Nanobody variants against an Asticcacaulis plasmid stabilization system protein

The surface that the nanobody covered on this plasmid stabilization system protein from Asticcacaulis was a hydrophobic patch, formed where two helices met a strand and bordered by acidic and basic side chains. The structures and binding outcomes described here were all predictions, with no affinity measurements behind them.

Target sequence: MAEYLFEFTPVARREVIEASRWYASKNPRLGRRFNQQVTDVLADICRSPFRNAEVQSGLRRARLADFPYHLYYRLEDRTLYVAAVLHTRRNPSAWKKRE

Starting nanobody sequence: QVQLVESGGALVQPGGSLRLSCAASGFTVSDAQMNWYRQAPGKEREWVAYIYSDGGRTSYEDSVKGRFTISRDDARNTVYLQMNSLKPEDTAVYYCAKYELDEDFGWKISWGQGTQVTVSS

The predicted pose of the binder on its target:
Amino acid sequence: MAEYLFEFTPVARREVIEASRWYASKNPRLGRRFNQQVTDVLADICRSPFRNAEVQSGLRRARLADFPYHLYYRLEDRTLYVAAVLHTRRNPSAWKKRE
Amino acid sequence: QVQLVESGGALVQPGGSLRLSCAASGFTVSDAQMNWYRQAPGKEREWVAYIYSDGGRTSYEDSVKGRFTISRDDARNTVYLQMNSLKPEDTAVYYCAKYELDEDFGWKISWGQGTQVTVSS
Repeated sequence: MAEYLFEFTPVARREVIEASRWYASKNPRLGRRFNQQVTDVLADICRSPFRNAEVQSGLRRARLADFPYHLYYRLEDRTLYVAAVLHTRRNPSAWKKRE
Repeated sequence: QVQLVESGGALVQPGGSLRLSCAASGFTVSDAQMNWYRQAPGKEREWVAYIYSDGGRTSYEDSVKGRFTISRDDARNTVYLQMNSLKPEDTAVYYCAKYELDEDFGWKISWGQGTQVTVSS
């Protein structure tokens, strides 16, 4: 199992920050839980980057366990790029243009 | 400032046991997912085990399941790796690692300097 680097694209970074701040505004504990689950999903991906199915060529989707969010990523060499962090009810066009 | 210091690595015979320690400072180990990795000579660093922050869930790489146990002592802010039934193929430098996601969602992994485990007769 190889070590992978992680990077958020600028758009994905804004998305995850916005989601985190939204949950924190409702309850600070929810904000912390959200951030921890993002961290846990990224760690799971680092251990098994191909476990999650592709949703289109090269783009894979992971789900946060307790939050209605998907994390979309692609693997290029040893770098995992998070391309989107989106609510599960978002229109597919929101992530399909992230190639 | 996050610091991780591994200790407990030694030369042991096949079938032996060893406990590694990872003393942490700059954060609370129970608030983080903590990991052990290892790197054998000429090989890529590989994941060995983790312990989750909430609930204390653990997971192991297949070749160490049933032989290795990850645990933590919150009072000492320390993570352990108990290694039993050691084999020559367990020979490696063992690293403690913390995944981090800062306020700006910058991702990084904090590594310790490692501790050498050698299993040979």

Numbering ran sequentially along each chain, without an antibody scheme. Each round made substitutions in the parent sequence, meaning the best design up to that point, and was compared with it.

1. F105->S changed a CDR3 residue whose ring lay against target V16, I17, S20 and N35, and which made a backbone hydrogen bond with R13. The variant ranked lower and was set aside. It could not be placed reliably on the target, probably because a small polar serine left the nonpolar V16 and I17 uncovered.

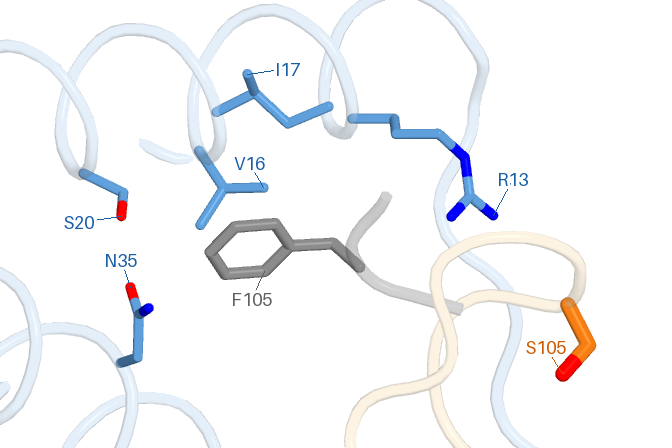
F105->S beside target R13, V16, I17, S20 and N35, with the old side chain gray, the new one orange and target residues blue. The close-ups each come from a single predicted structure, whose polar contacts are dashed; only those that persist from model to model count as bonds in the text.

2. L101->Y replaced the CDR3 leucine that nestled among target F8, V38 and L42. The substitution was computed to be unfavorable, and no dependable complex emerged. Tyrosine may have been too long and rigid for this hydrophobic recess.

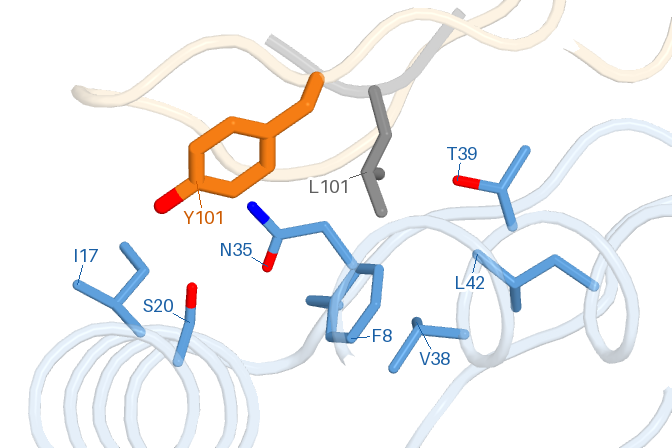
L101->Y among target residues including F8, V38, T39 and L42.

3. I109->H altered a CDR3 residue that only grazed target E3. By the model, the variant was less likely to bind, and its position was uncertain. That faint contact did not explain the result.

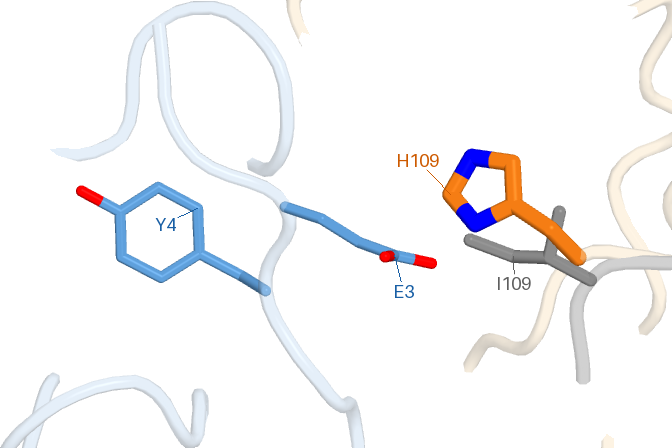
I109->H near target E3 and Y4.

4. Y52->D and W107->Y came together. In CDR2, Y52 had rested on target D40 and hydrogen-bonded to D44, while W107 in CDR3 had covered target F6, T39 and L42. The pair was predicted to be damaging and gave no clear binding arrangement. An aspartate could have been repelled by the two target acids, and tyrosine offered less hydrophobic surface, but the effects could not be separated.

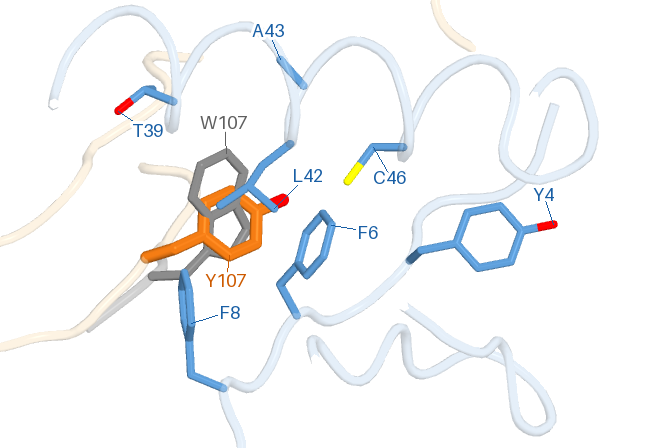
W107->Y with target residues including F6, T39, L42 and A43.

5. L101->F put a phenyl ring where the CDR3 leucine had met target F8, V38 and L42. It ranked below the parent sequence, without a trustworthy placement. Since phenylalanine lacked the hydroxyl of tyrosine, ring size or shape was the likelier problem for both.

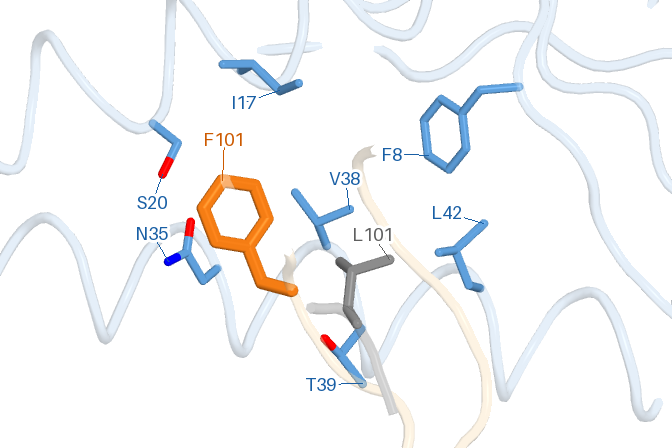
L101->F among target residues including F8, V38 and L42.

6. S53->T changed a CDR2 residue that brushed target Q36, and F105->V removed the ring lying on target V16, I17, S20 and N35. The combination was computed to be unfavorable and left the complex unresolved. Valine plausibly lacked the reach of the ring, although the threonine may also have contributed.

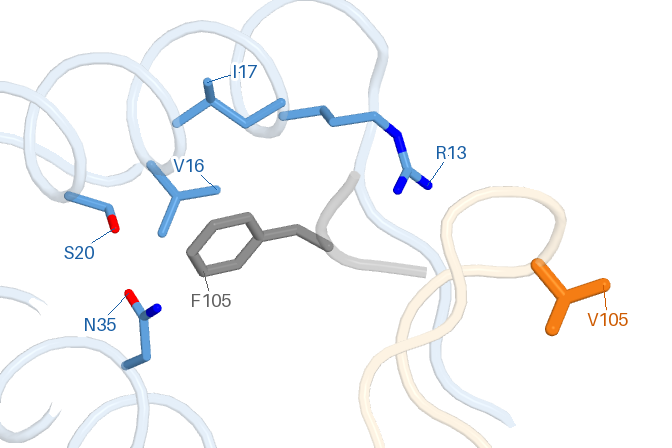
F105->V beside target R13, V16, I17, S20 and N35.

7. Y99->E introduced an acid where a CDR3 tyrosine had leaned on target A43. Binding became less likely, by the model, and no reliable contacts could be assigned. A carboxylate may have been costly to bury next to a helix already carrying D40 and D44.

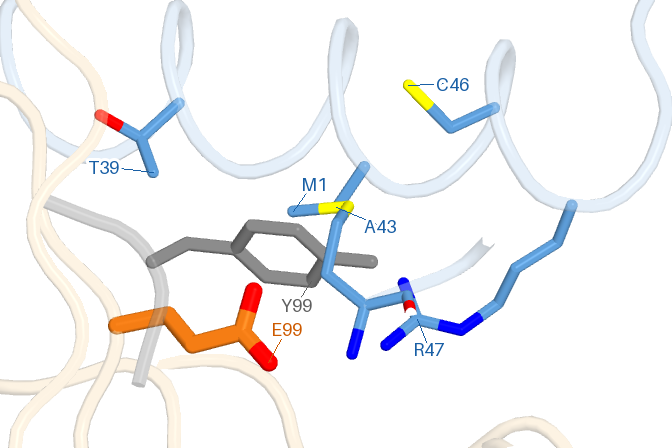
Y99->E near target M1, T39, A43, C46 and R47.

8. F105->I exchanged the CDR3 ring on target V16, I17, S20 and N35 for a branched aliphatic side chain. This was predicted to be damaging, with no well-defined complex. Hydrophobicity alone therefore seemed insufficient here, and a broad aromatic face probably mattered.

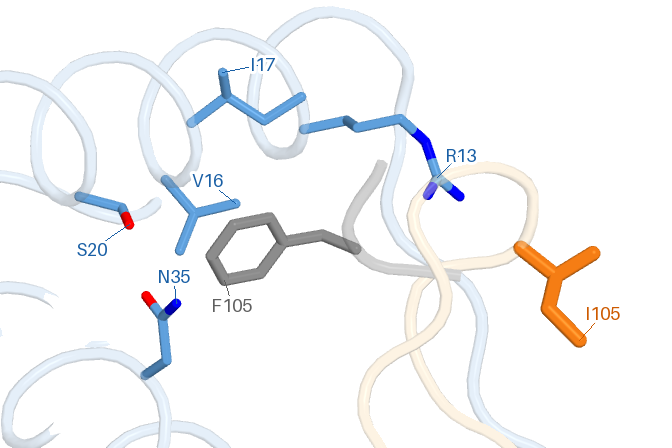
F105->I beside target R13, V16, I17, S20 and N35.

9. S53->R and Y99->T altered the CDR2 serine at the edge of target Q36 and the CDR3 tyrosine against target A43. The variant ranked lower and could not be positioned with confidence, so the starting design remained the parent sequence. The new arginine might have been repelled by target R33, but this round isolated neither substitution.

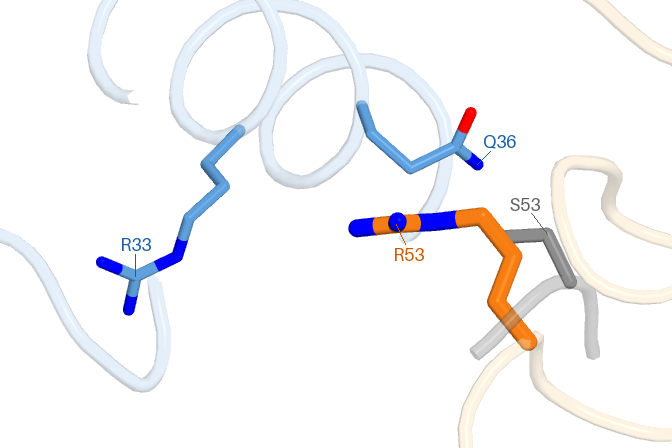
S53->R near target R33 and Q36.

10. Q33->L removed a CDR1 hydrogen bond to target R47, while F105->W enlarged the ring on target V16, I17, S20 and N35. The pair ranked far higher and became the parent sequence. The nanobody shifted, with W105 lying against target F8, R13, V16 and I17, and L33 touching D40 and making a backbone hydrogen bond with it. Binder D31 gained salt bridges to target R29 and R33. Binder Y50 lost contact with target R47, Y52 its hydrogen bond to D44, and L101 its contact with V38. The larger indole probably filled the hydrophobic patch better, though neither substitution could be credited alone.

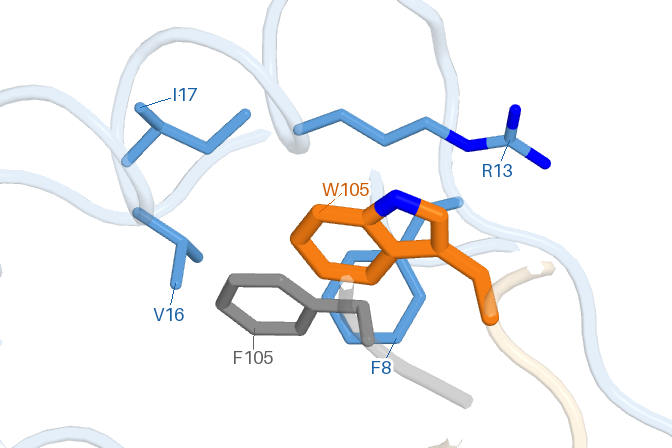
F105->W with target F8, R13, V16 and I17.

11. A32->K and W105->E placed charges where a CDR1 alanine had touched target Q36 and the CDR3 indole had covered target F8, R13, V16 and I17. The result was computed to be strongly unfavorable, with no credible placement. Even with R13 nearby, glutamate was unlikely to make up for the lost nonpolar surface, and lysine may have added crowding.

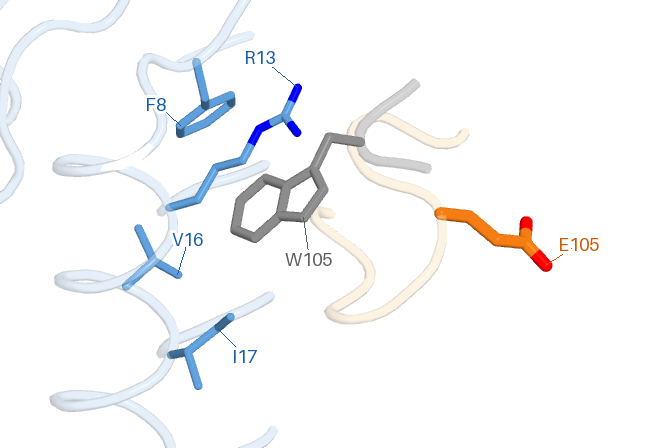
W105->E with target F8, R13, V16 and I17.

12. L101->S and W107->D changed two CDR3 residues. The leucine had contacted target F6, F8, T39 and L42, and the tryptophan F6, L42 and A43. This variant ranked far lower and yielded no dependable complex. Together the substitutions presumably stripped the hydrophobic cover from F6 and L42, although their separate costs were unknown.

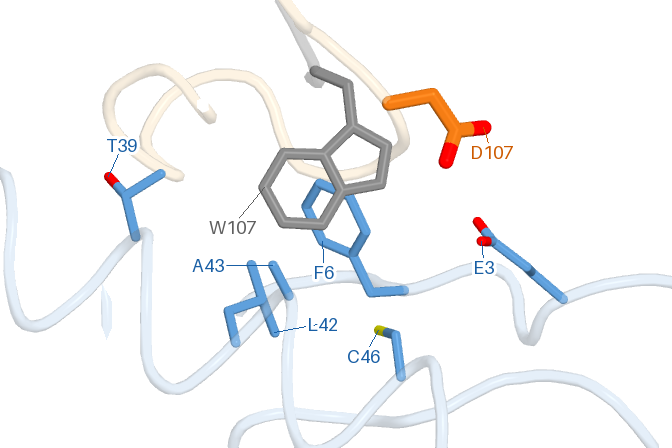
W107->D among target E3, F6, T39, L42, A43 and C46.

13. L101->N put an amide of similar size in place of the leucine touching target F6, F8, T39 and L42. It was predicted to be damaging. N101 touched and hydrogen-bonded to T39 but no longer reached the three hydrophobic residues. Binder W105 traded target R13 for N35 and V38, and W107 picked up target C46. The new hydrogen bond apparently did not repay the lost nonpolar packing.

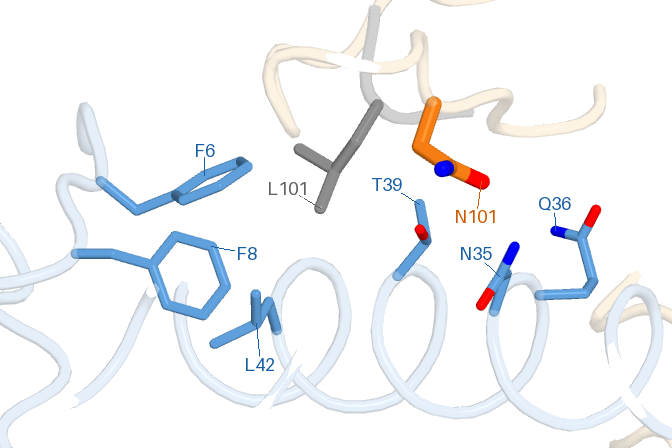
L101->N among target F6, F8, N35, Q36, T39 and L42.

14. R57->G removed a CDR2 side chain that skimmed target A65, and W105->E replaced the indole on target F8, R13, V16 and I17. By the model, the variant was much less likely to bind, and its orientation was undetermined. The glutamate shared with round 11 was the likeliest cause, though it was never tested alone.

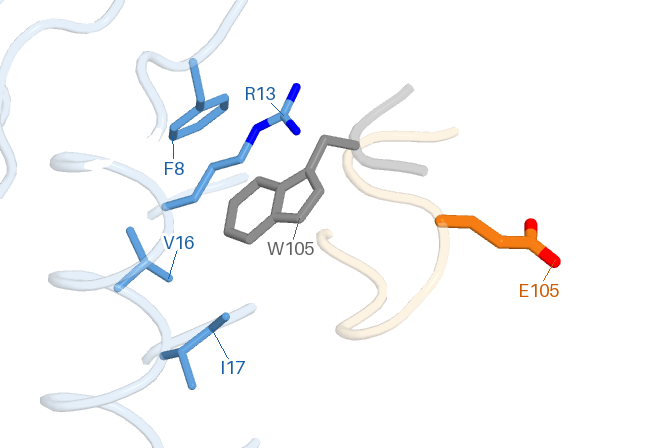
W105->E beside target F8, R13, V16 and I17.

15. Y52->H changed the CDR2 ring that now rested on target D40 and A65. The substitution was computed to be favorable and was carried forward. The nanobody shifted, and H52 kept the D40 contact while hydrogen-bonding to D44. Binder Y50 gained a hydrogen bond to the backbone of target A43, and L33 reached target T39. Binder D31 exchanged its salt bridges for a backbone hydrogen bond with target Q36. A compact ring able to donate hydrogen bonds likely suited this acidic helix face.

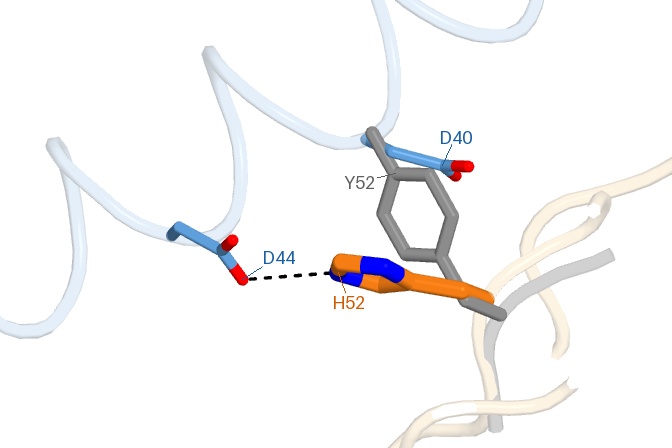
Y52->H beside target D40 and D44.

16. Y99->T shortened a CDR3 residue that by now made only glancing contact with target E3 and T39. It was predicted to be advantageous and joined the parent sequence. T99 itself scarcely reached T39. Elsewhere, binder D31 regained its salt bridge to target R29, H52 hydrogen-bonded to the backbone of D40, and S53 settled against Q36. The hydrogen bonds from binder D31 to target Q36 and binder Y37 to target R47 were lost, as was the contact of L33 with T39. Removing an underused ring may have let CDR2 sit closer. The different outcome in round 9 could have reflected either S53->R or the earlier parent sequence.

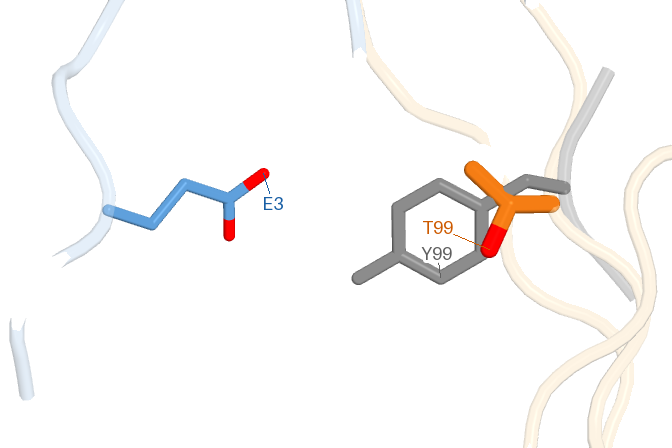
Y99->T near target E3.

17. Y50->R replaced a CDR2 tyrosine that lay on target A43 and hydrogen-bonded to the backbone of A43 and D44 and to the D44 side chain. The variant ranked lower and was not kept. R50 still touched A43 and formed a salt bridge with target E3, but the tyrosine's hydrogen bonds disappeared, along with those from binder H52 to the D40 backbone and W107 to E3. The new charge pair seemed a poor exchange for that network.

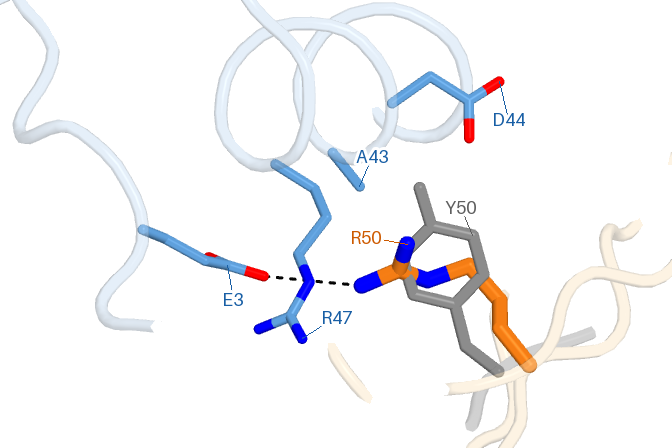
Y50->R among target E3, A43, D44 and R47.

The best design came from round 16. It carried Q33->L, Y52->H, Y99->T and F105->W, ranked far higher than the start, and had a confidently predicted interface.

Final nanobody sequence: QVQLVESGGALVQPGGSLRLSCAASGFTVSDALMNWYRQAPGKEREWVAYIHSDGGRTSYEDSVKGRFTISRDDARNTVYLQMNSLKPEDTAVYYCAKTELDEDWGWKISWGQGTQVTVSS

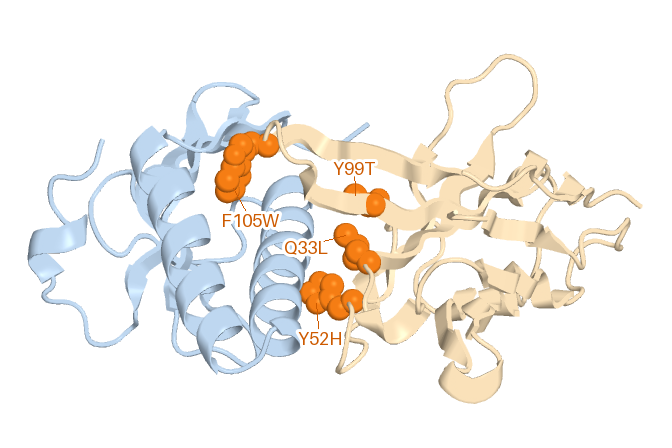
The whole final complex, with the target pale blue, the binder pale orange and side chains differing from the start as orange spheres.

The predictions favored a hydrophobic CDR3 core at binder positions 101, 105 and 107. Position 105 called for a large aromatic against target F8, R13, V16 and I17, with tryptophan arriving alongside L33. At 101, leucine suited target F6, F8 and L42 better than aromatic or polar replacements. W107 covered the adjoining surface, although it was only ever changed in pairs.

Beside that core, the predictions favored hydrogen-bond donors in CDR2, with Y50, H52 and S53 facing target D40 and D44, and a small uncharged threonine at CDR3 position 99. Salt bridges lined the modelled rim, from binder D31, D54 and R57 to target R29, R33 and D44 respectively, though none was tested alone, and D54 and R57 also lay near the like charges of target D66 and R51. The changes to avoid, by the model, were smaller or charged side chains in the hydrophobic core, rings at 101, arginine at 50, histidine at 109, and an acid at 99 or probably at 52.